# Side-chain swaps in a minibinder against a DUF4783 protein

The starting design is a helical minibinder of 83 residues that sits across a strand-and-helix surface of its target, a DUF4783 domain-containing protein from Rubricoccaceae. All structures and outcomes described here are computed predictions, untested by experiment.

Target sequence: MCAIALASVSFVASPSLAQADEALERVSRALEEGDSEGALVDAASRVEVVVFGEGGMYRQGQATHVLKDFFRRYPPSRVAFGEQSSSDDGRTAIGRYWTRDGGSPLSVRVVHRVEGRRWELVGIRIDRGAAFRPGL

Starting design: SEEELDRAFAESDYEDEDEDDALARYFFRRLMRTDRMRRLLRASGLSLSEFYRMFREFLRKYGPPGDSEEVFRSFRRWLRAQQ

Here is the predicted structure of the unmutated complex.
């Protein structure tokens, strides 16, 4: 029995990790461009958006208004995601958000979940400093 | 003050819950930090909780027209038309 062949079959049957990476990249690019509609293109019917501890659960169209307000106050210059954690049906990514006005970058946490055959965006949280670091 | 805002929101909890209440609280909290919104409150003659309820009604009926600047201008125009 070839363990390599069995492992390959198992991973081929799951939702694509490449699709999860593409979903995160869409969010990352949209945040970097200040594009609120683009950031939420994969949103579930309800998506959590929290900025500096303020916000909550919104419909996709409502969430765009919260992000537009944020981008006006904190125009982006660069966004990069490094830390990710994954499970069978979810992925959390933690990144940094540099503003055009300078200073220390903000922290961003993006959460996707599998719904059917796609990765849905279910949360964006933005805060100061090292918020959202795992293991603290 | 933040305590006054929290009290105004709590006094409004008896109405139907709505996703727009969360959005209304978000924008109201942000706008009440500005002098222009506080001046509009004073000019209105309303209590803070009455002012919030008017703001919430505005957002429920029309939705936010954009960012907080656009929300303020549209709300001010609408409020003046109610009086």
């Amino acid at each position: 029995m070839c363990a390599i062949a069995l492992a390959s079959v198992s991973f081929v049957a799951s939702p694509s990790l490449a699709q999860a990476d593409e979903a995160l990249e869409r969010v990352s690019r949209a945040l970097e461009e200040g594009d609120s509609e683009g950031a939420l293109v994969d949103a579930a019917s309800r998506v959590e958006v929290v900025v500096f501890g303020e916000g909550g659960m919104y419909r996709q169209g409502q969430a765009t208004h919260v992000l537009k307000d944020f981008f006006r106050r904190y125009p982006p210059s660069r966004v990069a995601f490094g830390e990710q954690s994954s499970s069978d049906d979810g992925r959390t990514a933690i990144g940094r958000y540099w503003t055009r006005d300078g200073g220390s970058p903000l922290s961003v946490r993006v959460v996707h979940r599998v719904e059917g055959r796609r990765w849905e965006l279910v949360g964006i949280r933005i805060d100061r400093g090292a918020a959202f670091r795992p293991g603290l | 003050s933040e305590e006054e805002l929290d009290r105004a929101f709590a006094e409004s909890d008896y109405e139907d819950e709505d996703e727009d209440d969360a959005l209304a609280r978000y924008f109201f909290r942000r706008l009440m930090r500005t002098d222009r919104m506080r001046r509009l409150l004073r000019a209105s003659g309303l209590s803070l909780s009455e002012f919030y309820r008017m703001f919430r009604e505005f957002l429920r009926k029309y939705g936010p027209p954009g960012d907080s600047e656009e929300v303020f201008r549209s709300f001010r125009r609408w409020l003046r038309a109610q009086q």

The binder's second helix supplies most of the interface. At one end, its Glu19 and Asp20 form salt bridges with arginines on the target's strands. Further along, its Leu23, Tyr26 and Phe27 lie against the helical stretch from target Gln62 to Arg73. A binder loop and the start of the fifth helix meet the same stretch.

## The second helix

The first mutant is Glu19Ile/Leu23Thr. In the starting design, binder Glu19 pairs with target Arg46 and Arg59, and binder Leu23 rests on target Gln62. Taken together, these swaps may well weaken predicted binding. The mutant cannot be placed reliably on the target, possibly because it gives up both a charge and some nonpolar surface. The starting design remains the reference, meaning the best design so far, on which the next mutant is built.

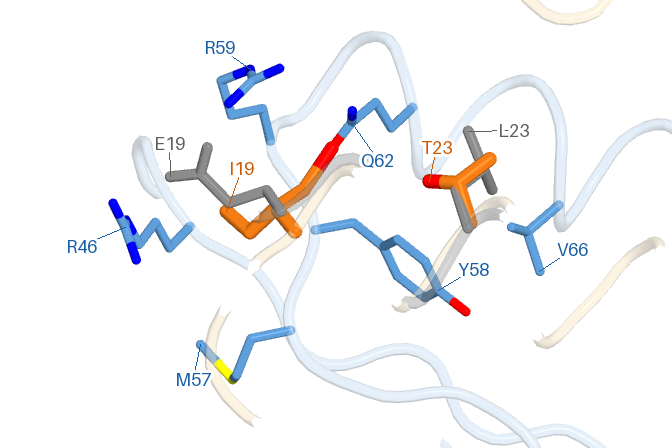
Glu19Ile/Leu23Thr near target Arg46, Arg59 and Gln62, with old side chains in gray, new ones in orange and target residues in blue. In every panel, a dashed line is a polar contact in that particular model; the text follows the consensus of the predictions, so the two can differ.

Arg30Gly removes a binder side chain that forms a salt bridge with target Asp69 and lies against the like-charged target Arg73. Owing to this swap, the complex is predicted to strengthen, and the mutant becomes the reference. Gly30 has no lasting contact, but binder Glu19 now meets target Tyr58, and binder Arg25 and Arg29 replace Arg33 in pairing with target Glu54. Relief of repulsion between the arginines may outweigh the lost bridge to target Asp69.

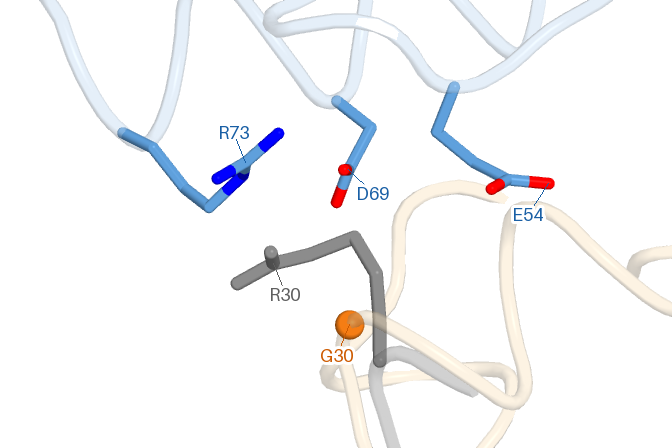
Arg30Gly with target Glu54, Asp69 and Arg73.

Glu19Asp shortens the binder acid that, in this reference, pairs with target Arg46 and leans on target Met57 and Tyr58. The swap is expected to leave the binder far less able to bind. No dependable binding mode emerges. Because the charge is conserved, the likely cause is the reach lost with one methylene group.

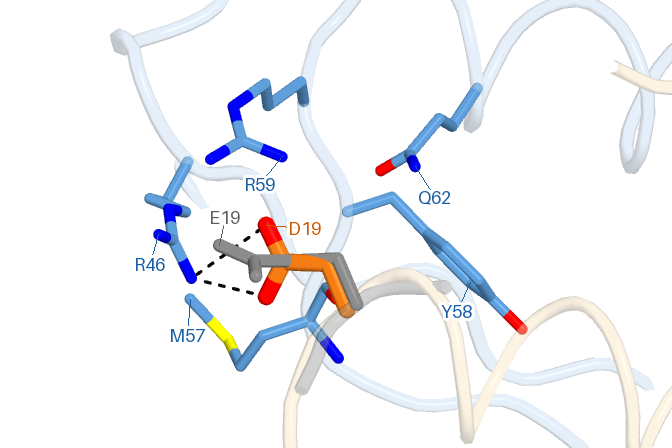
Glu19Asp with target Arg46, Met57 and Tyr58.

Glu19Asp/Leu23Trp shortens the same partner of target Arg46 and enlarges binder Leu23, which lies against target Tyr58 and Gln62. This mutant is dropped, as its predicted binding is much worse. Its placement is uncertain. The aspartate could account for the loss, so the effect of the bulky indole is unresolved.

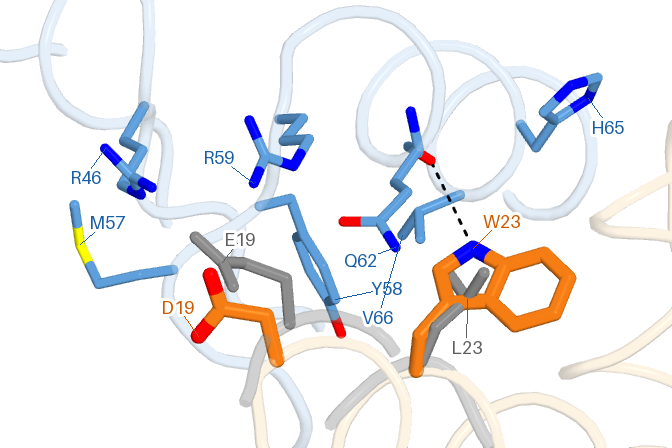
Glu19Asp/Leu23Trp with target Arg46, Tyr58, Gln62 and His65.

Leu23Val puts a smaller, beta-branched side chain at the binder's contact with target Tyr58 and Gln62. When it is introduced, the modelled complex is far weaker. No reliable contacts can be read from the model, although valine may fall short of the surface that leucine covers in this reference.

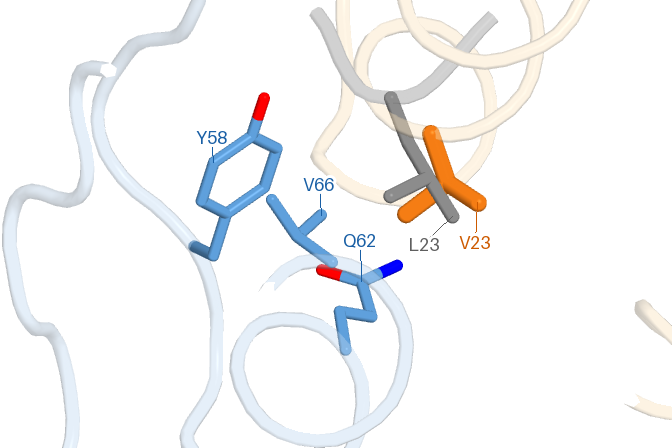
Leu23Val with target Tyr58, Gln62 and Val66.

Glu19Asp/Ala22Ile/Leu23Phe alters the binder residues around target Tyr58, which Glu19 and Leu23 press against and Ala22 only grazes. The computed consequence is that binding worsens sharply. The binder finds no well-defined position. The larger side chains may crowd the tyrosine, but the shortened acid is again a sufficient explanation.

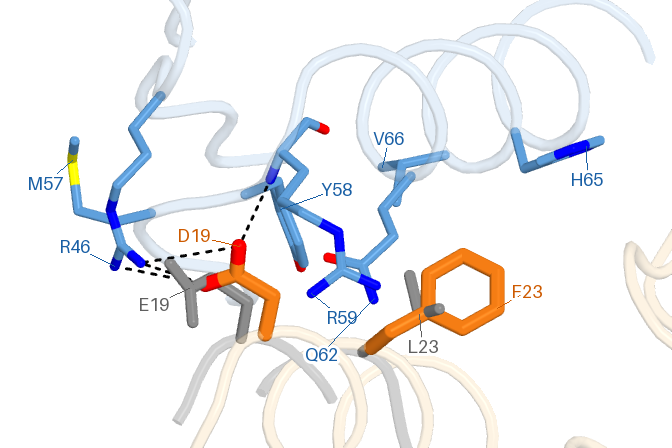
The Glu19Asp and Leu23Phe swaps with target Arg46, Tyr58 and Gln62.

Tyr26Phe removes the hydroxyl from a binder residue that rests on target Glu54 and Val66 and hydrogen-bonds to target Asp69 and Arg73. Taken alone, the swap is predicted to give looser binding than the reference. The docking becomes uncertain even though the ring is retained, which suggests that the hydroxyl helps to position this binder.

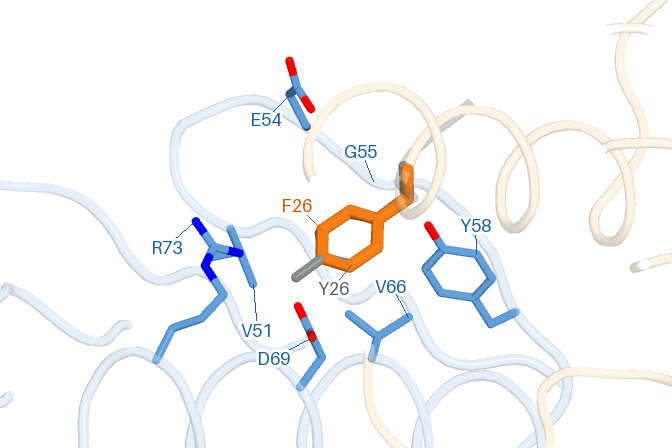
Tyr26Phe with target Glu54, Val66, Asp69 and Arg73.

Glu19Gln/Asp20Asn/Leu23Glu neutralizes the binder acids paired with target Arg46 and Arg59, and places a new acid where leucine meets target Tyr58 and Gln62. Owing to these swaps, the modelled complex weakens greatly. No trustworthy arrangement results. Lost salt bridges and a charge at a packing position are both plausible causes, and they cannot be separated here.

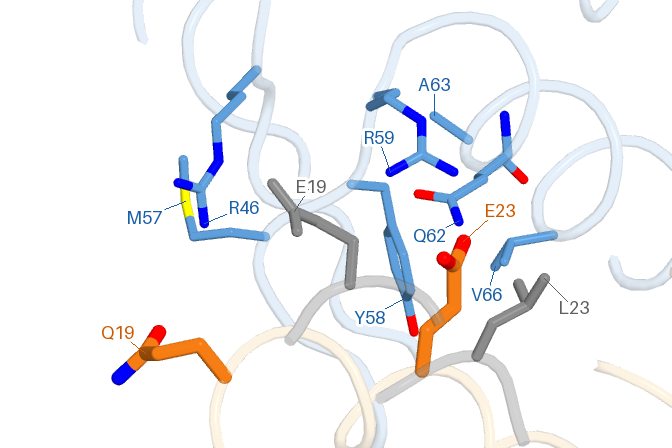
The Glu19Gln and Leu23Glu swaps, with the mutant superposed on the earlier design's pose, near target Arg46, Tyr58, Arg59 and Gln62.

## The loop and the fifth helix

Pro64Gly replaces a rigid binder loop residue that sits against target His65. The swap is expected to leave the binder about as able to bind as before, and it is not carried forward. Gly64 makes a backbone hydrogen bond to the same histidine, which may compensate for the lost ring contact.

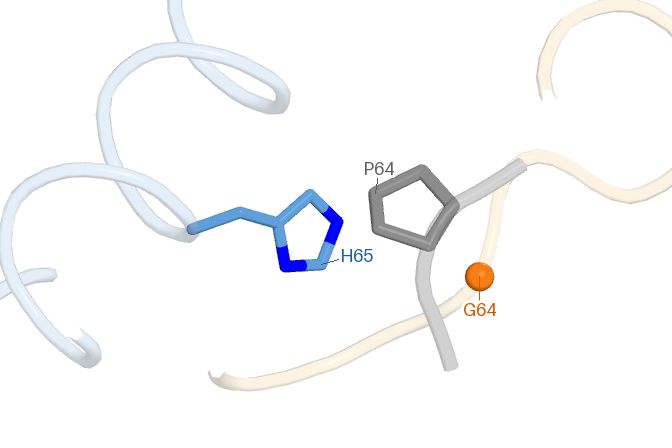
Pro64Gly with target His65.

Ser68Gln lengthens a binder residue that hydrogen-bonds to target Asp69 through both backbone and side chain. The mutant is set aside, with poorer predicted binding. Its bound geometry is unresolved, but glutamine is probably too long to reproduce the close-range bonding of serine.

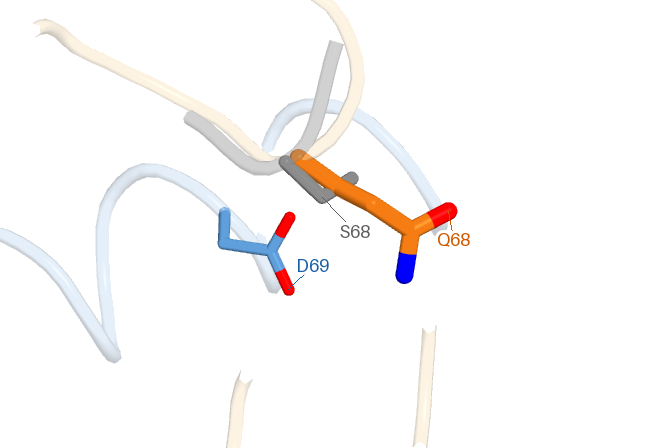
Ser68Gln with target Asp69.

## The surface around target Tyr58 and Gln62

Ala22Val/Leu23Val modifies the binder alanine that brushes target Tyr58 and the leucine that covers target Tyr58 and Gln62. When the pair is introduced, the predicted complex is much weaker. The binder has no convincing placement. The result resembles Leu23Val alone, suggesting that extra bulk at position 22 does not replace what is removed at 23.

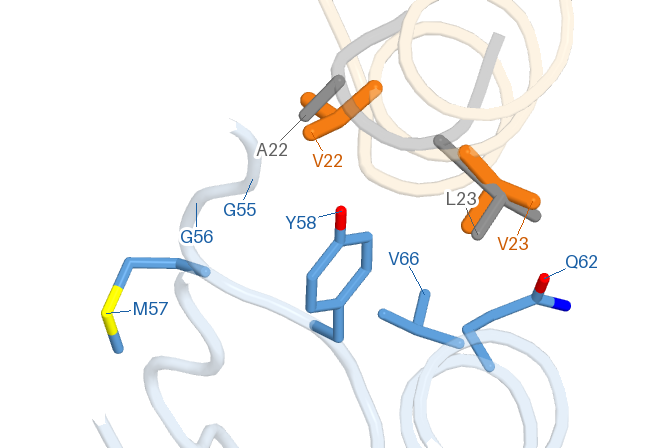
Ala22Val/Leu23Val with target Met57, Tyr58, Gln62 and Val66.

Glu19Asp/Tyr26Trp changes the binder's partner for target Arg46 and the ring that contacts target Glu54, Val66, Asp69 and Arg73. The consequence for predicted binding is a large decline. New contacts cannot be assigned with confidence. Tryptophan lacks the tyrosine hydroxyl, but its effect is obscured by the accompanying aspartate.

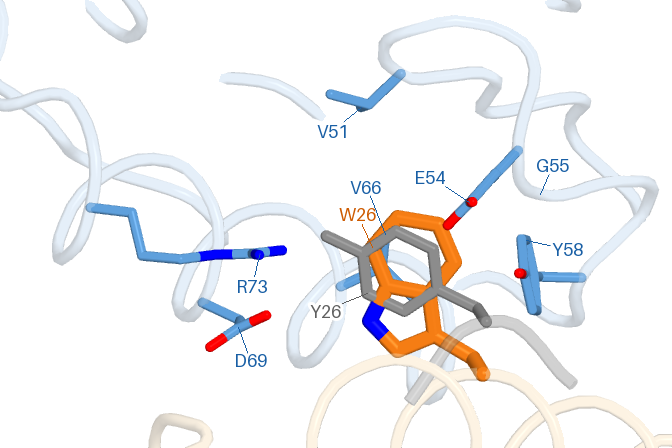
The Tyr26Trp swap with target Glu54, Val66, Asp69 and Arg73.

Leu23Val/Pro65Ala trims the binder side chain on target Tyr58 and Gln62 and replaces a loop proline that has no persistent target contact. Taken together, the swaps are predicted to give far tighter binding, and this mutant becomes the reference. Val23 keeps the leucine's partners, Ala65 lightly touches target His65, and binder Arg25 loses its bridge to target Glu54.

These contacts do not explain so large a gain. Since Leu23Val alone fares badly on the same reference, Pro65Ala makes the difference when valine is present, perhaps by letting the loop and helix settle differently. Its effect alongside leucine is untested.

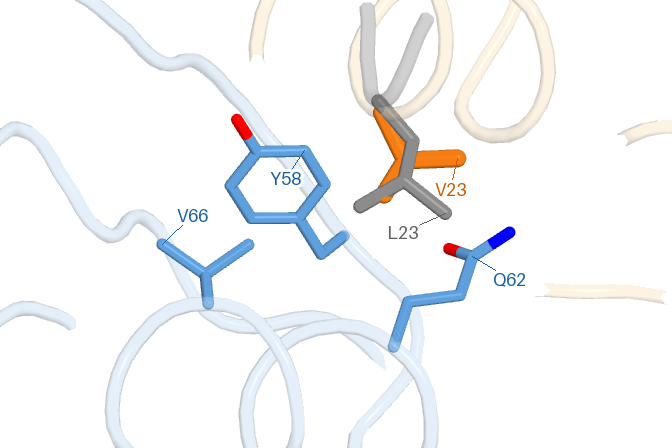
The Leu23Val swap with target Tyr58, Gln62 and Val66.

## The charged residues of the target strands

Asp20Ser/Gly30Gln replaces the binder acid that pairs with target Arg59 and hydrogen-bonds to target Gln62, and adds a side chain where glycine makes no stable contact. Owing to these swaps, the computed complex weakens markedly. Ser20 only skims target Gln62, while Gln30 hydrogen-bonds to target Glu54. Binder Glu19 loses contact with target Tyr58, binder Tyr26 loses its hydrogen bond to target Asp69, and binder Glu2 approaches the like-charged target Glu54. The missing salt bridge is a plausible cause, though it is not isolated.

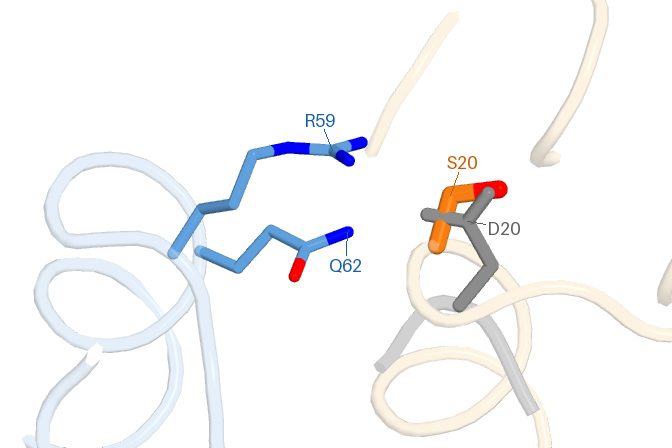
The Asp20Ser swap with target Arg59 and Gln62.

Leu5Thr/Gly30Gln/Tyr52Phe changes positions in the binder's first, second and fourth helices, none in steady contact with the target. The combination is expected to leave the binder better able to bind, and it becomes the reference. Gln30 again hydrogen-bonds to target Glu54, and binder Tyr26 again loses its bond to target Asp69. Thr5 and Phe52 make no lasting contact. The new hydrogen bond may help, but so may changes within the binder's fold. The contrast with the previous mutant also points to Asp20Ser as the likelier liability there.

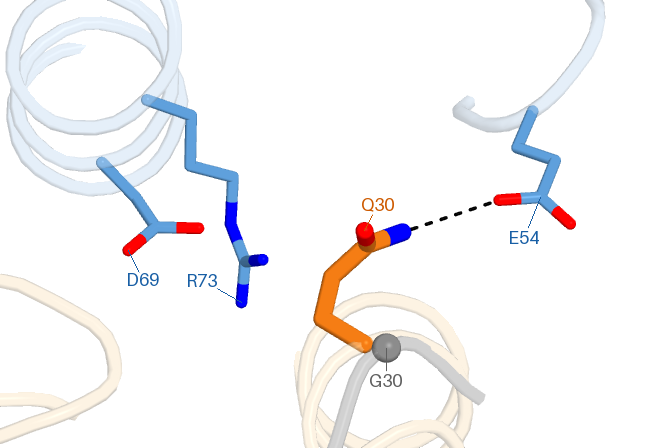
The Gly30Gln swap with target Glu54, Asp69 and Arg73.

Glu19Lys reverses the charge of the binder residue that bridges to target Arg46 and lies against target Tyr58. The mutant is dropped, its predicted binding being far worse. Lys19 makes only glancing contact with target Arg46 and Met57, and binder Asp67 loses contact with target Lys68. Repulsion from the arginine probably replaces the former attraction.

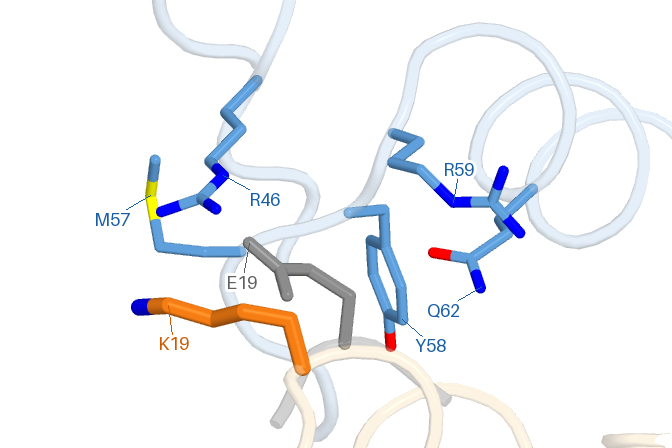
Glu19Lys with target Arg46, Met57 and Tyr58.

## The whole interface

The best design overall is the Leu5Thr/Gly30Gln/Tyr52Phe mutant. Relative to the start it carries Leu5Thr/Leu23Val/Arg30Gln/Tyr52Phe/Pro65Ala, and it is predicted to bind far better, with a confidently modelled interface.

Final design: SEEETDRAFAESDYEDEDEDDAVARYFFRQLMRTDRMRRLLRASGLSLSEFFRMFREFLRKYGPAGDSEEVFRSFRRWLRAQQ

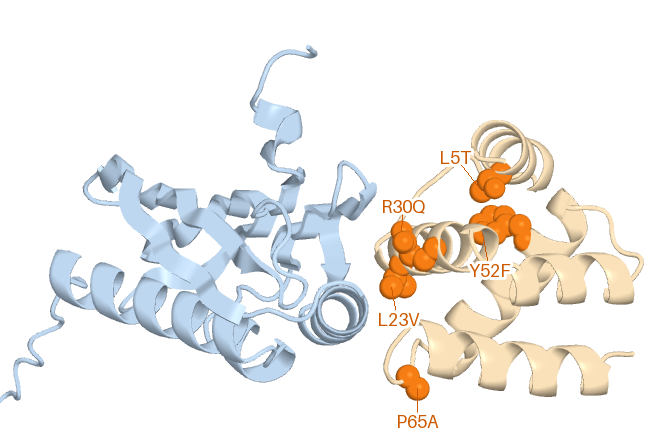
The final complex, with the target in pale blue, the binder in pale orange and side chains that differ from the start as orange spheres.

Against the target's strands, the predictions favor glutamate at binder position 19, reaching target Arg46, and probably aspartate at 20, pairing with target Arg59. Beside target Tyr58, they favor keeping alanine at binder position 22 and an aliphatic residue at 23, where valine succeeds only in designs that also carry Ala65. Binder Tyr26 and Phe27 provide aromatic cover for target Val66, with tyrosine preferred at 26 where tested. Binder position 30 does well uncharged, and glutamine there joins binder Arg29 and Arg33 around target Glu54.

Against the target's helix, the favored arrangement has loop backbone hydrogen bonds to target His65, a small hydrogen-bonding serine at binder position 68 for target Asp69, and binder Asp67 and Glu69 paired with target Arg72. Binder position 64 accepts either proline or glycine.

The predictions argue against a shorter or positive side chain at binder position 19, arginine at 30 and glutamine at 68. Neutralizing the acids at 19 and 20 or adding bulk at 22, 23 or 26 also appears unfavorable, although that evidence comes only from combined swaps.